# Reshaping a Nanobody Surface for the Protein UPF0102

The target is EYP17_01920, a bacterial protein of the UPF0102 family; "UPF" marks an uncharacterised protein family. The binder is a nanobody, a single antibody domain that reaches its target mostly through three loops, CDR1 to CDR3. Both the structures and the outcomes described here are computed, not measured, so whether any of these designs really binds is unknown.

Target sequence: MKRTERGKFGEDVAVRWLEGKGIKILAKNFKVRGGEVDLVAQEGDVLAFVEVKTGRPWAFGPPESWVTPRKRKHLVRAARSYLAKNPWDGEVRFDVLAVEVRGDEVHVRHLRDAFRPE

Starting nanobody sequence: QVQLQESGGGLVQAGGSLRLSCAASGSILSLNSAGWYRQAPGKQREFVAISYSDRNFYAGSVKGRFTISRDNAKNTVYLQMNSLEPEDTAVYYCNVIANGNSYWGQGTQVTVSA

The predicted pose of the binder on its target:
């Protein structure tokens, strides 16, 4: 599977995974200068900014390493821009959704509250 | 708008087979991804299989036993389920991504008796 096709596949899988859990997708591929988030999702009273990672299981490393400090800054910047246009009174959360692919086998891991901005 | 109708569920003994169908109708400009999910009593809905572009993908628990396929002329996706086990008992849901949006069917019950 080509790199760009893998990214789109991963996002499609992520949307289905979240919707299957009763989580509503509010935005896809929200971009601002210096920031980007793959999905903005609502789980009850929580607004989640979700990073989707797609790859082989052994390429991910431990969960705590899934979002680098630089990526955290980019995610937070995107979240702040989104919230300026879309005020939210409830909890805000940053998640990672790992789409693990091995041959024709897919497994999804959802890490809620992967990091806190401060 | 897209509507999905699943069919083919029922009661079968362990070791048996069933074939599920999911017919998609409505305003379909592009259909690139279709799949099957299932929800057992008291559990959350879980991934079973996806047909994406020209490739098929499976959850590890069903690989080798289940086969997803598509008939694009009929906008229909199928799930052939062989070597069924009691643990496969669930409501099976069809999902498609069409015109940039995700759509879910109402589900069809599969019950596998020991």
């Amino acid at each position: 599977m080509k790199r760009t096709e893998r990214g789109k596949f991963g996002e499609d899988v992520a949307v289905r995974w979240l919707e299957g859990k009763g989580i509503k997708i509010l935005a896809k591929n929200f971009k601002v200068r210096g920031g980007e988030v793959d999905l903005v999702a609502q789980e009850g009273d929580v607004l989640a900014f979700v990073e989707v990672k797609t790859g082989r299981p052994w390429a991910f490393g431990p969960p705590e390493s899934w979002v680098t400090p630089r990526k955290r800054k980019h995610l937070v910047r995107a979240a702040r821009s989104y919230l300026a246009k879309n005020p939210w009174d409830g909890e805000v959360r940053f998640d990672v959704l790992a789409v693990e692919v091995r041959g024709d086998e897919v497994h999804v891991r959802h890490l809620r509250d992967a990091f806190r901005p401060e | 708008q897209v509507q999905l109708q699943e069919s083919g569920g029922g009661l079968v003994q362990a070791g048996g087979s069933l074939r599920l169908s999911c017919a998609a109708s409505g305003s379909i400009l592009s259909l690139n991804s279709a799949g099957w999910y299932r929800q057992a009593p008291g559990k959350q809905r879980e991934f079973v299989a996806i047909s994406y572009s020209d490739r098929n993908f499976y959850a590890g628990s069903v690989k080798g036993r289940f086969t997803i396929s598509r008939d694009n002329a009929k906008n229909t996706v199928y799930l052939q389920m062989n070597s069924l086990e009691p643990e496969d008992t669930a409501v099976y849901y069809c999902n498609v991504i069409a015109n940039g949006n995700s759509y879910w069917g109402q589900g069809t019950q599969v019950t596998v008796s020991a």

Residues are numbered straight along each chain as shown, not by an antibody scheme.

The site on the target is mostly helical, with strand and loop residues at one edge. It mixes charge with grease. Target residues Glu5, Asp12, Glu19 and Asp104 are acidic, Lys8, Arg16 and Lys21 are basic, and Phe9, Val101 and Val106 offer hydrophobic surface.

In the starting design, CDR2 covers the Phe9 and Asp104 side: binder Tyr52 lies against Lys8, Phe9 and Asp12, and Phe57 reaches Met1, Phe9, Val101, Asp104 and Val106. CDR3 covers the Arg16 side through Asn95 and Ile97, while Ser102 hydrogen-bonds to Glu19. The framework helps too, with Lys63 forming a salt bridge to Asp104.

## Y52W and Y58E

Both swaps fall in CDR2. This design is less likely to bind, by the model, and is set aside. Tyr52 had rested against Lys8, Phe9 and Asp12, while Tyr58 had covered Asp104 and shared backbone hydrogen bonds with Asp104 and Val106. The new residues have no reliable placement. One plausible cost is Glu58, whose negative charge would sit near the target's acidic Asp104, but the pair does not separate the two effects.

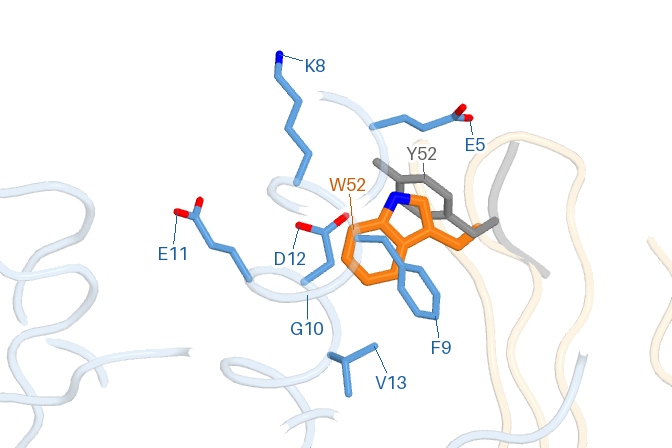
Close-up of Y52W, laid onto the earlier design's pose, with the old side chain in gray, the new one in orange and target residues including Glu5, Lys8, Phe9 and Asp12 in blue. These views use one predicted model apiece and draw its polar contacts as dashes; the text goes by what most predictions agree on, which may be fewer bonds.

## I97E and S102K

These two swaps put charges into CDR3. The design is predicted to be far worse, and the starting design remains the best design so far. Ile97 had touched Asp12 and Arg16, and Ser102 had hydrogen-bonded to Glu19; the model cannot place their replacements with confidence. Glu97 may be repelled by Asp12. Lys102 would be opposite in charge to Glu19, so its part in the result is unclear.

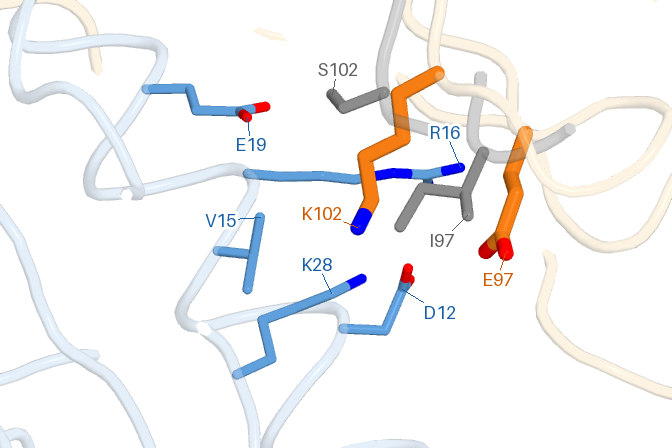
Close-up of S102K and I97E with target residues Asp12, Val15, Arg16, Glu19 and Lys28.

## Y58N and I97R

One swap is in CDR2, the other in CDR3. Together they are predicted to destabilize the complex strongly, and neither is kept. The contacts of Tyr58 with Asp104 and of Ile97 with Asp12 and Arg16 give way to an unresolved arrangement. Asn58 is smaller than tyrosine and has no aromatic ring, so it may cover Asp104 less well, though the blame cannot be divided.

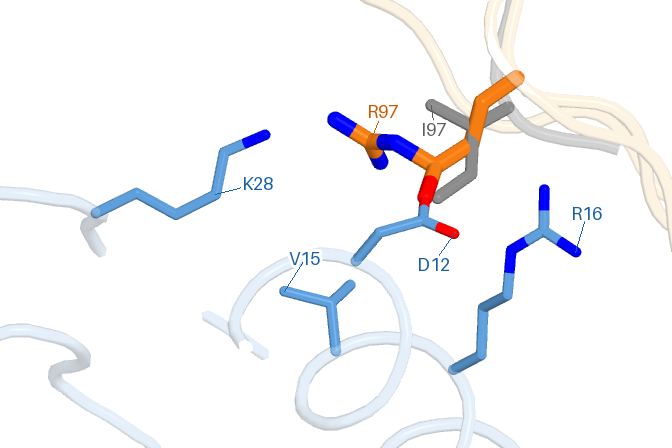
Close-up of I97R with target residues Asp12, Val15, Arg16 and Lys28.

## A34D and A59M

Both positions start as small alanines with only marginal contacts: Ala34 in CDR1 near Arg16, and Ala59 in CDR2 near Glu105 and Val106. The modelled interface deteriorates badly, and the design is dropped. No trustworthy new contacts can be read. Both replacements are larger than alanine, so crowding is a possible reason, but the pair leaves open which one matters.

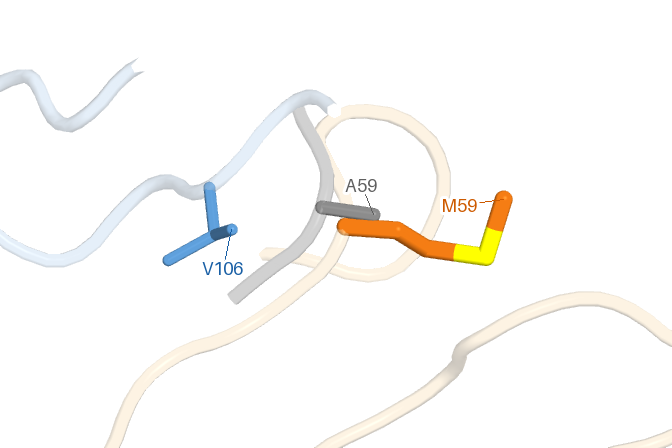
Close-up of A59M with target residue Val106.

## I97V

This swap trims one CDR3 side chain slightly. It is predicted to be tolerated, with about the same result, and the starting design stays in place. Val97 still rests against Arg16 but no longer against Asp12. Two hydrogen bonds made by the binder's backbone also vanish, from Ser33 to Arg16 and from Gly100 to Lys28. Valine keeps the hydrophobic character of isoleucine, which may be why so little changes.

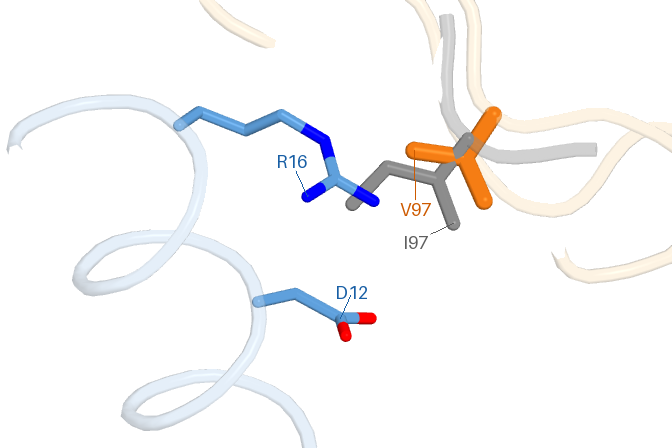
Close-up of I97V with target residues Asp12 and Arg16.

## I50E

Here a hydrophobic CDR2 residue becomes acidic. The design comes out ahead in the prediction and becomes the best design so far. Ile50 had made only slight contact with Phe9, Val13 and Arg16; Glu50 lies against Arg16 and forms a salt bridge with it, a natural match of opposite charges. Binder Tyr37 also gains contact with Trp17 and a hydrogen bond to its backbone, while Gln44 loses its hydrogen bond to Lys21.

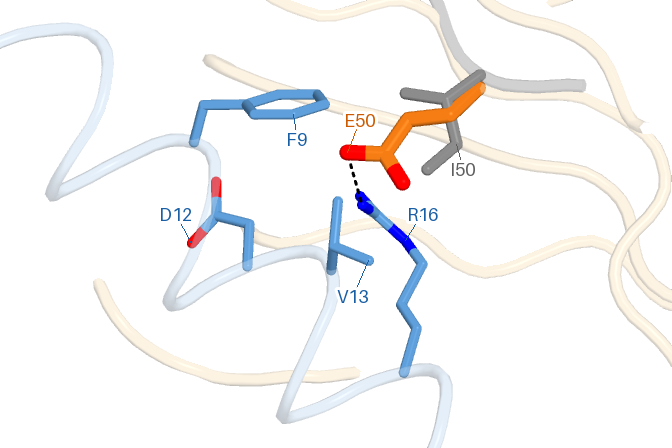
Close-up of I50E with target residues Phe9, Asp12, Val13 and Arg16.

## I97K

With Glu50 in place, position 97 in CDR3 receives a lysine. This single swap is predicted to be severely damaging, so Ile97 stays. Ile97 had rested against Asp12 and Arg16, and the model finds no dependable position for Lys97. Its charge is opposite to that of Asp12, which might have helped, so the contacts do not explain the drop.

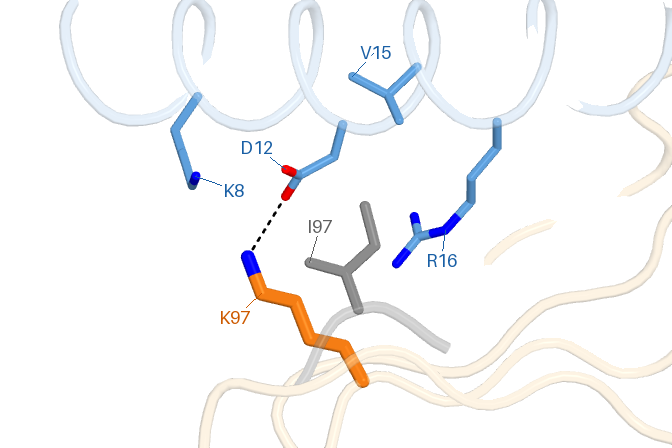
Close-up of I97K with target residues Lys8, Asp12, Val15 and Arg16.

## Y52W and S102Y

One swap enlarges an aromatic residue in CDR2; the other replaces a small CDR3 serine with tyrosine. The design falls far behind in the prediction and is not carried forward. Tyr52 had been lying against Glu5, Lys8 and Phe9, and Ser102 had bonded to Glu19. Neither new side chain is placed reliably. Tyr102 is much larger than serine and may not fit these surroundings, but this pair alone cannot show that.

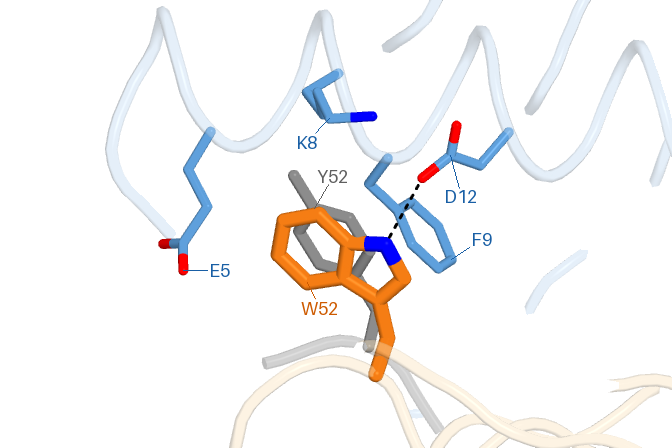
Close-up of Y52W with target residues Glu5, Lys8, Phe9 and Asp12.

## Y52M, S53R and Y58F

All three swaps are in CDR2. The design is predicted to be worse, and the best design so far is unchanged. Met52 keeps Lys8 and Phe9 but loses Glu5. Ser53 had hydrogen-bonded to Glu5, whereas Arg53 finds no lasting partner. Phe58 keeps the backbone hydrogen bonds to Asp104 and Val106 but not the side-chain contact with Asp104. Gln44 regains its bond to Lys21. The weakened hold on Glu5 may contribute, though no swap is isolated.

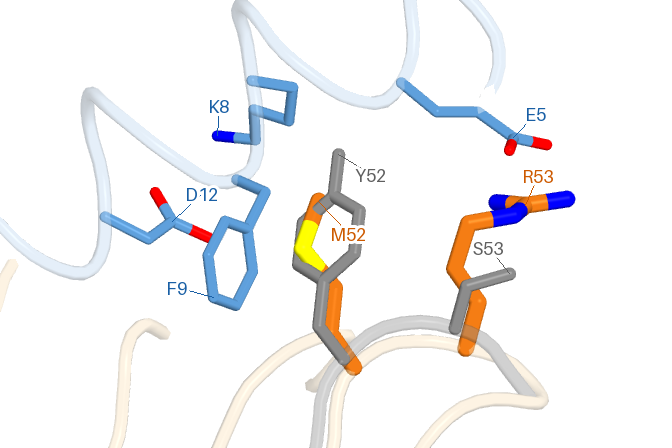
Close-up of Y52M and S53R with target residues Glu5, Lys8, Phe9 and Asp12.

## S33G and N56S

These swaps shorten one residue in CDR1 and one in CDR2. Together they are predicted to destabilize the complex by a wide margin, and both are rejected. Ser33 had hydrogen-bonded to Asp12 and Arg16, with a further bond from its backbone to Arg16; Asn56 had only grazed Asp104. The new pose is uncertain. Glycine has no side chain to replace serine's bonds, a likely but unisolated cause.

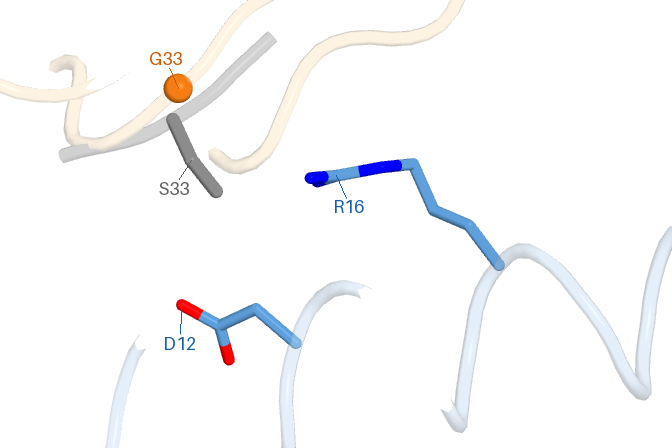
Close-up of S33G with target residues Asp12 and Arg16.

## S102Y

Now the CDR3 tyrosine is tried alone. The design is far less likely to bind, by the model, and Ser102 is retained. The hydrogen bond from Ser102 to Glu19 gives way to an unsettled pose. As a single swap, this does place the loss at position 102, at least with Glu50 and Ile97 nearby. Tyrosine's greater bulk is a reasonable suspect.

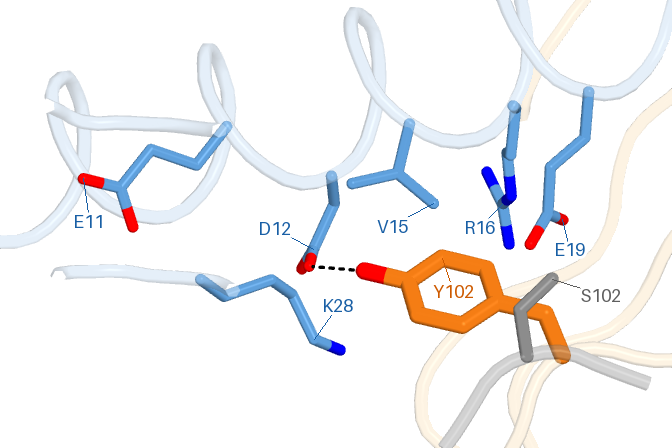
Close-up of S102Y with target residues Asp12, Val15, Arg16, Glu19 and Lys28.

## R55Y and F57L

Both swaps alter CDR2 side chains at the Met1 and Asp104 edge. The modelled interface deteriorates sharply, and the design is discarded. Arg55 had rested against Met1 and hydrogen-bonded to the backbone of Gly103, while Phe57 had spanned Met1, Phe9, Val101, Asp104 and Val106. No firm replacement contacts appear. Leucine is smaller than phenylalanine and lacks its ring, so it may cover this surface less fully, but the loss of Arg55 could matter as much.

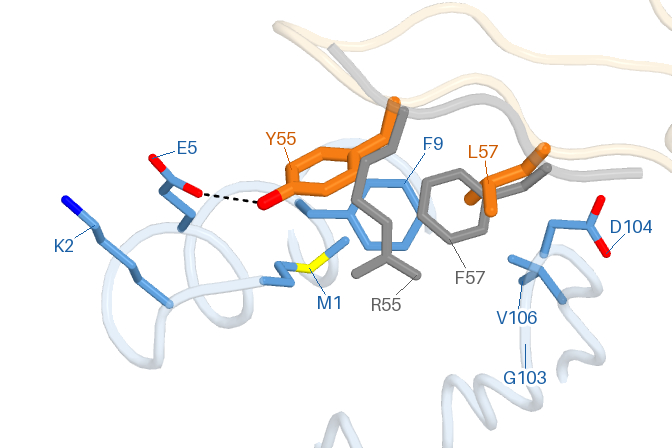
Close-up of F57L and R55Y with target residues Met1, Phe9, Gly103, Asp104 and Val106.

## Y52W and Y58F

This design pairs two aromatic-for-aromatic swaps in CDR2. The pair is predicted to be advantageous and is carried forward as the best design so far. Trp52 touches Met1, Glu5, Lys8, Phe9 and Asp12, and hydrogen-bonds to Asp12. Phe58 keeps a backbone hydrogen bond with Asp104 but loses the one with Val106 and its side-chain contact with Asp104. Tryptophan's broad aromatic surface probably accounts for the wider contact, though the gain belongs to the pair.

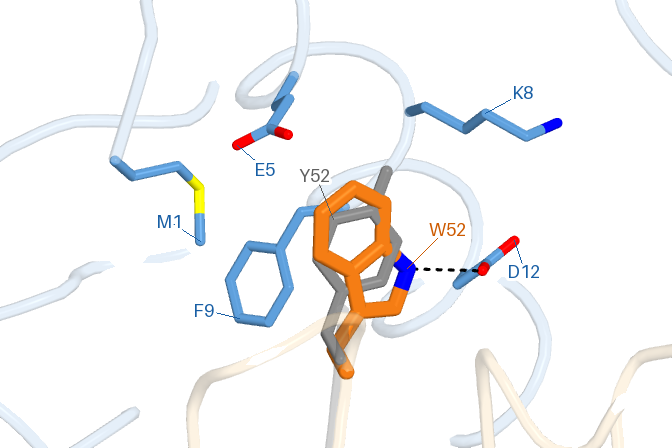
Close-up of Y52W with target residues Met1, Glu5, Lys8, Phe9 and Asp12.

## S102Y, with Trp52 and Phe58

The same CDR3 swap now meets a changed CDR2. The design again lands far behind in the prediction, and serine stays. The bond to Glu19 is replaced by no dependable arrangement. The new CDR2 has not made room for tyrosine, if bulk is indeed the problem.

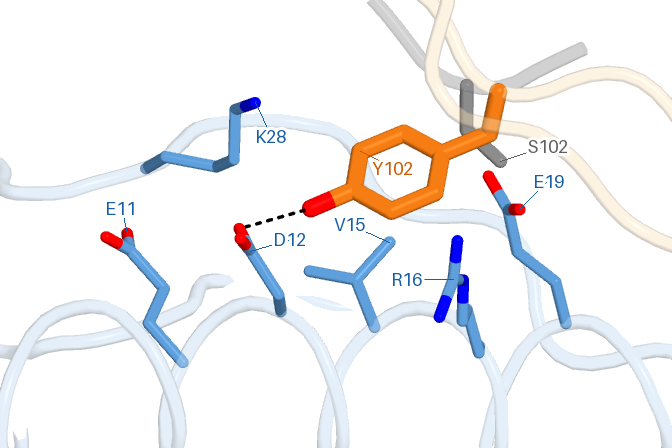
Close-up of S102Y with target residues Asp12, Val15, Arg16, Glu19 and Lys28.

## N56Q

This CDR2 swap lengthens a polar side chain. The prediction is essentially level, and Asn56 is kept. Both asparagine and glutamine make only glancing contact with Asp104. With similar polarity and so little contact at stake, a neutral result is unsurprising.

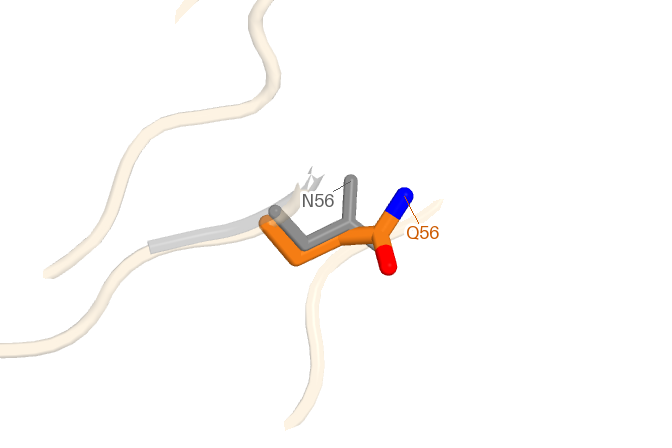
Close-up of N56Q, with no target residue near enough to be drawn.

## E50I, W52H and F58Y

Three CDR2 positions change together, two of them returning to their starting residues. The design is predicted to be far worse, and none of the swaps is kept. At stake are Glu50's salt bridge to Arg16, Trp52's wide contact and hydrogen bond to Asp12, and Phe58's backbone bond with Asp104. The new pose is unresolved. Histidine offers less aromatic surface than tryptophan, a possible cause among three.

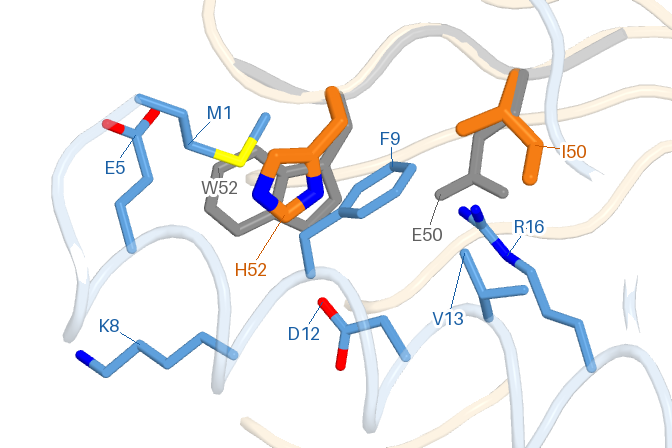
Close-up of W52H and E50I with target residues Glu5, Lys8, Phe9, Asp12 and Arg16.

## E50I, I97K and S102Y

This design restores Ile50 in CDR2 while placing Lys97 and Tyr102 in CDR3. It is more likely to bind, by the model, and becomes the best design so far. Ile50 rests against Phe9 and Arg16, giving up the salt bridge. Lys97 forms a new one with Asp12, and Tyr102 hydrogen-bonds to Asp12 while lying against Asp12, Val15 and Arg16. Tyr37's contacts with Trp17 and Gly100's backbone bond to Lys28 are lost. The new charge pairing and aromatic contact may outweigh those losses, but the credit belongs to the trio.

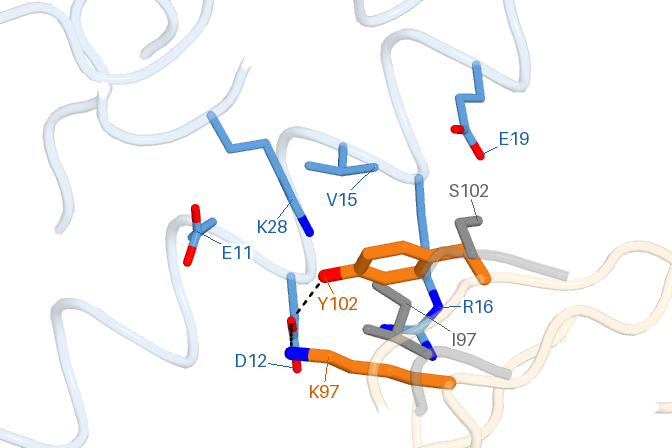
Close-up of S102Y and I97K with target residues Asp12, Val15, Arg16, Glu19 and Lys28.

## W52R

A single CDR2 swap trades the large aromatic for a positive charge. It is predicted to be severely damaging, and Trp52 stays. Arg52 still reaches Lys8 and Phe9 and forms a salt bridge with Asp12, but contact with Glu5 disappears, as does Arg55's hydrogen bond to the backbone of Gly103. The salt bridge apparently does not repay the loss of tryptophan's aromatic surface, and Arg52 also brings like charge close to Lys8.

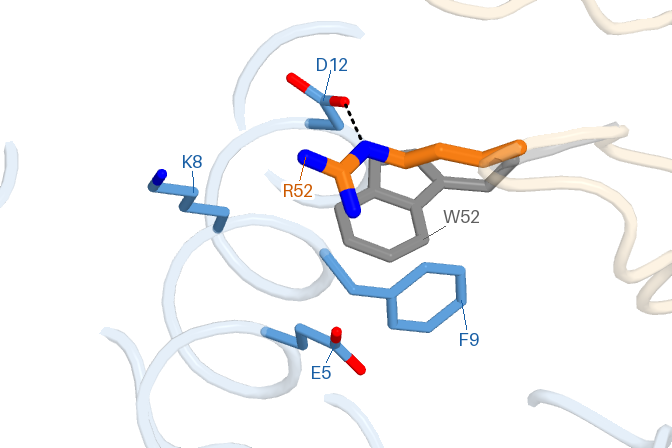
Close-up of W52R with target residues Glu5, Lys8, Phe9 and Asp12.

## The best design overall

The overall best is the design with Ile50, Trp52, Phe58, Lys97 and Tyr102. It differs from the start by Y52W, Y58F, I97K and S102Y, and is predicted to be far better than it.

Final nanobody sequence: QVQLQESGGGLVQAGGSLRLSCAASGSILSLNSAGWYRQAPGKQREFVAISWSDRNFFAGSVKGRFTISRDNAKNTVYLQMNSLEPEDTAVYYCNVKANGNYYWGQGTQVTVSA

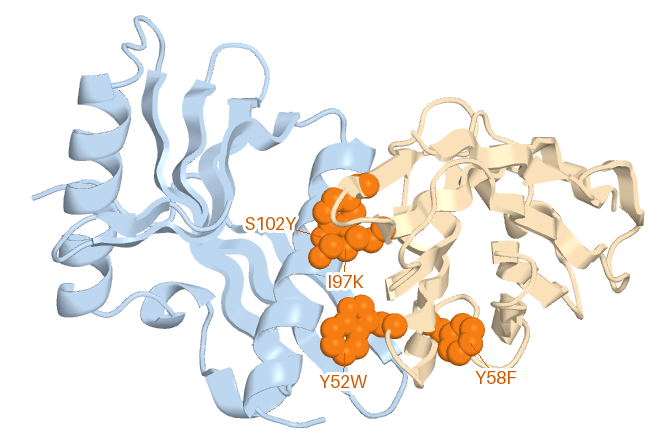
The whole final complex, with the target in pale blue, the binder in pale orange and the side chains that differ from the start as orange spheres.

## What this target wants from a binder

The predictions favor a broad aromatic at binder position 52, over Glu5, Lys8, Phe9 and Asp12. Tryptophan serves there in the best design, and arginine alone is costly despite its salt bridge. Position 58 seems to suit an aromatic next to Asp104: tyrosine and phenylalanine both appear in leading designs, while glutamate and asparagine occur only in losing pairs.

Around Asp12 and Arg16, positions 50, 97 and 102 are best treated as a set. Glutamate at 50 helps when Ile97 and Ser102 are present. Lysine at 97 and tyrosine at 102 each fail alone beside Glu50, yet both belong to the best design once Ile50 returns. A salt bridge to Asp12 or Arg16 is therefore worth seeking, but its value depends on the neighbors.

Elsewhere, the predictions favor caution. Keeping Ser33's hydrogen bonds, Arg55's bond to Gly103 and Phe57's hydrophobic reach looks prudent, although each was changed only alongside another residue. The same doubt applies to enlarging Ala34 and Ala59. Position 56 tolerates glutamine and seems to matter little. Lys63's salt bridge to Asp104 and Trp104's contacts with Arg16, Glu19 and Gly20 are present at both start and finish; they were never tested, but they look worth preserving.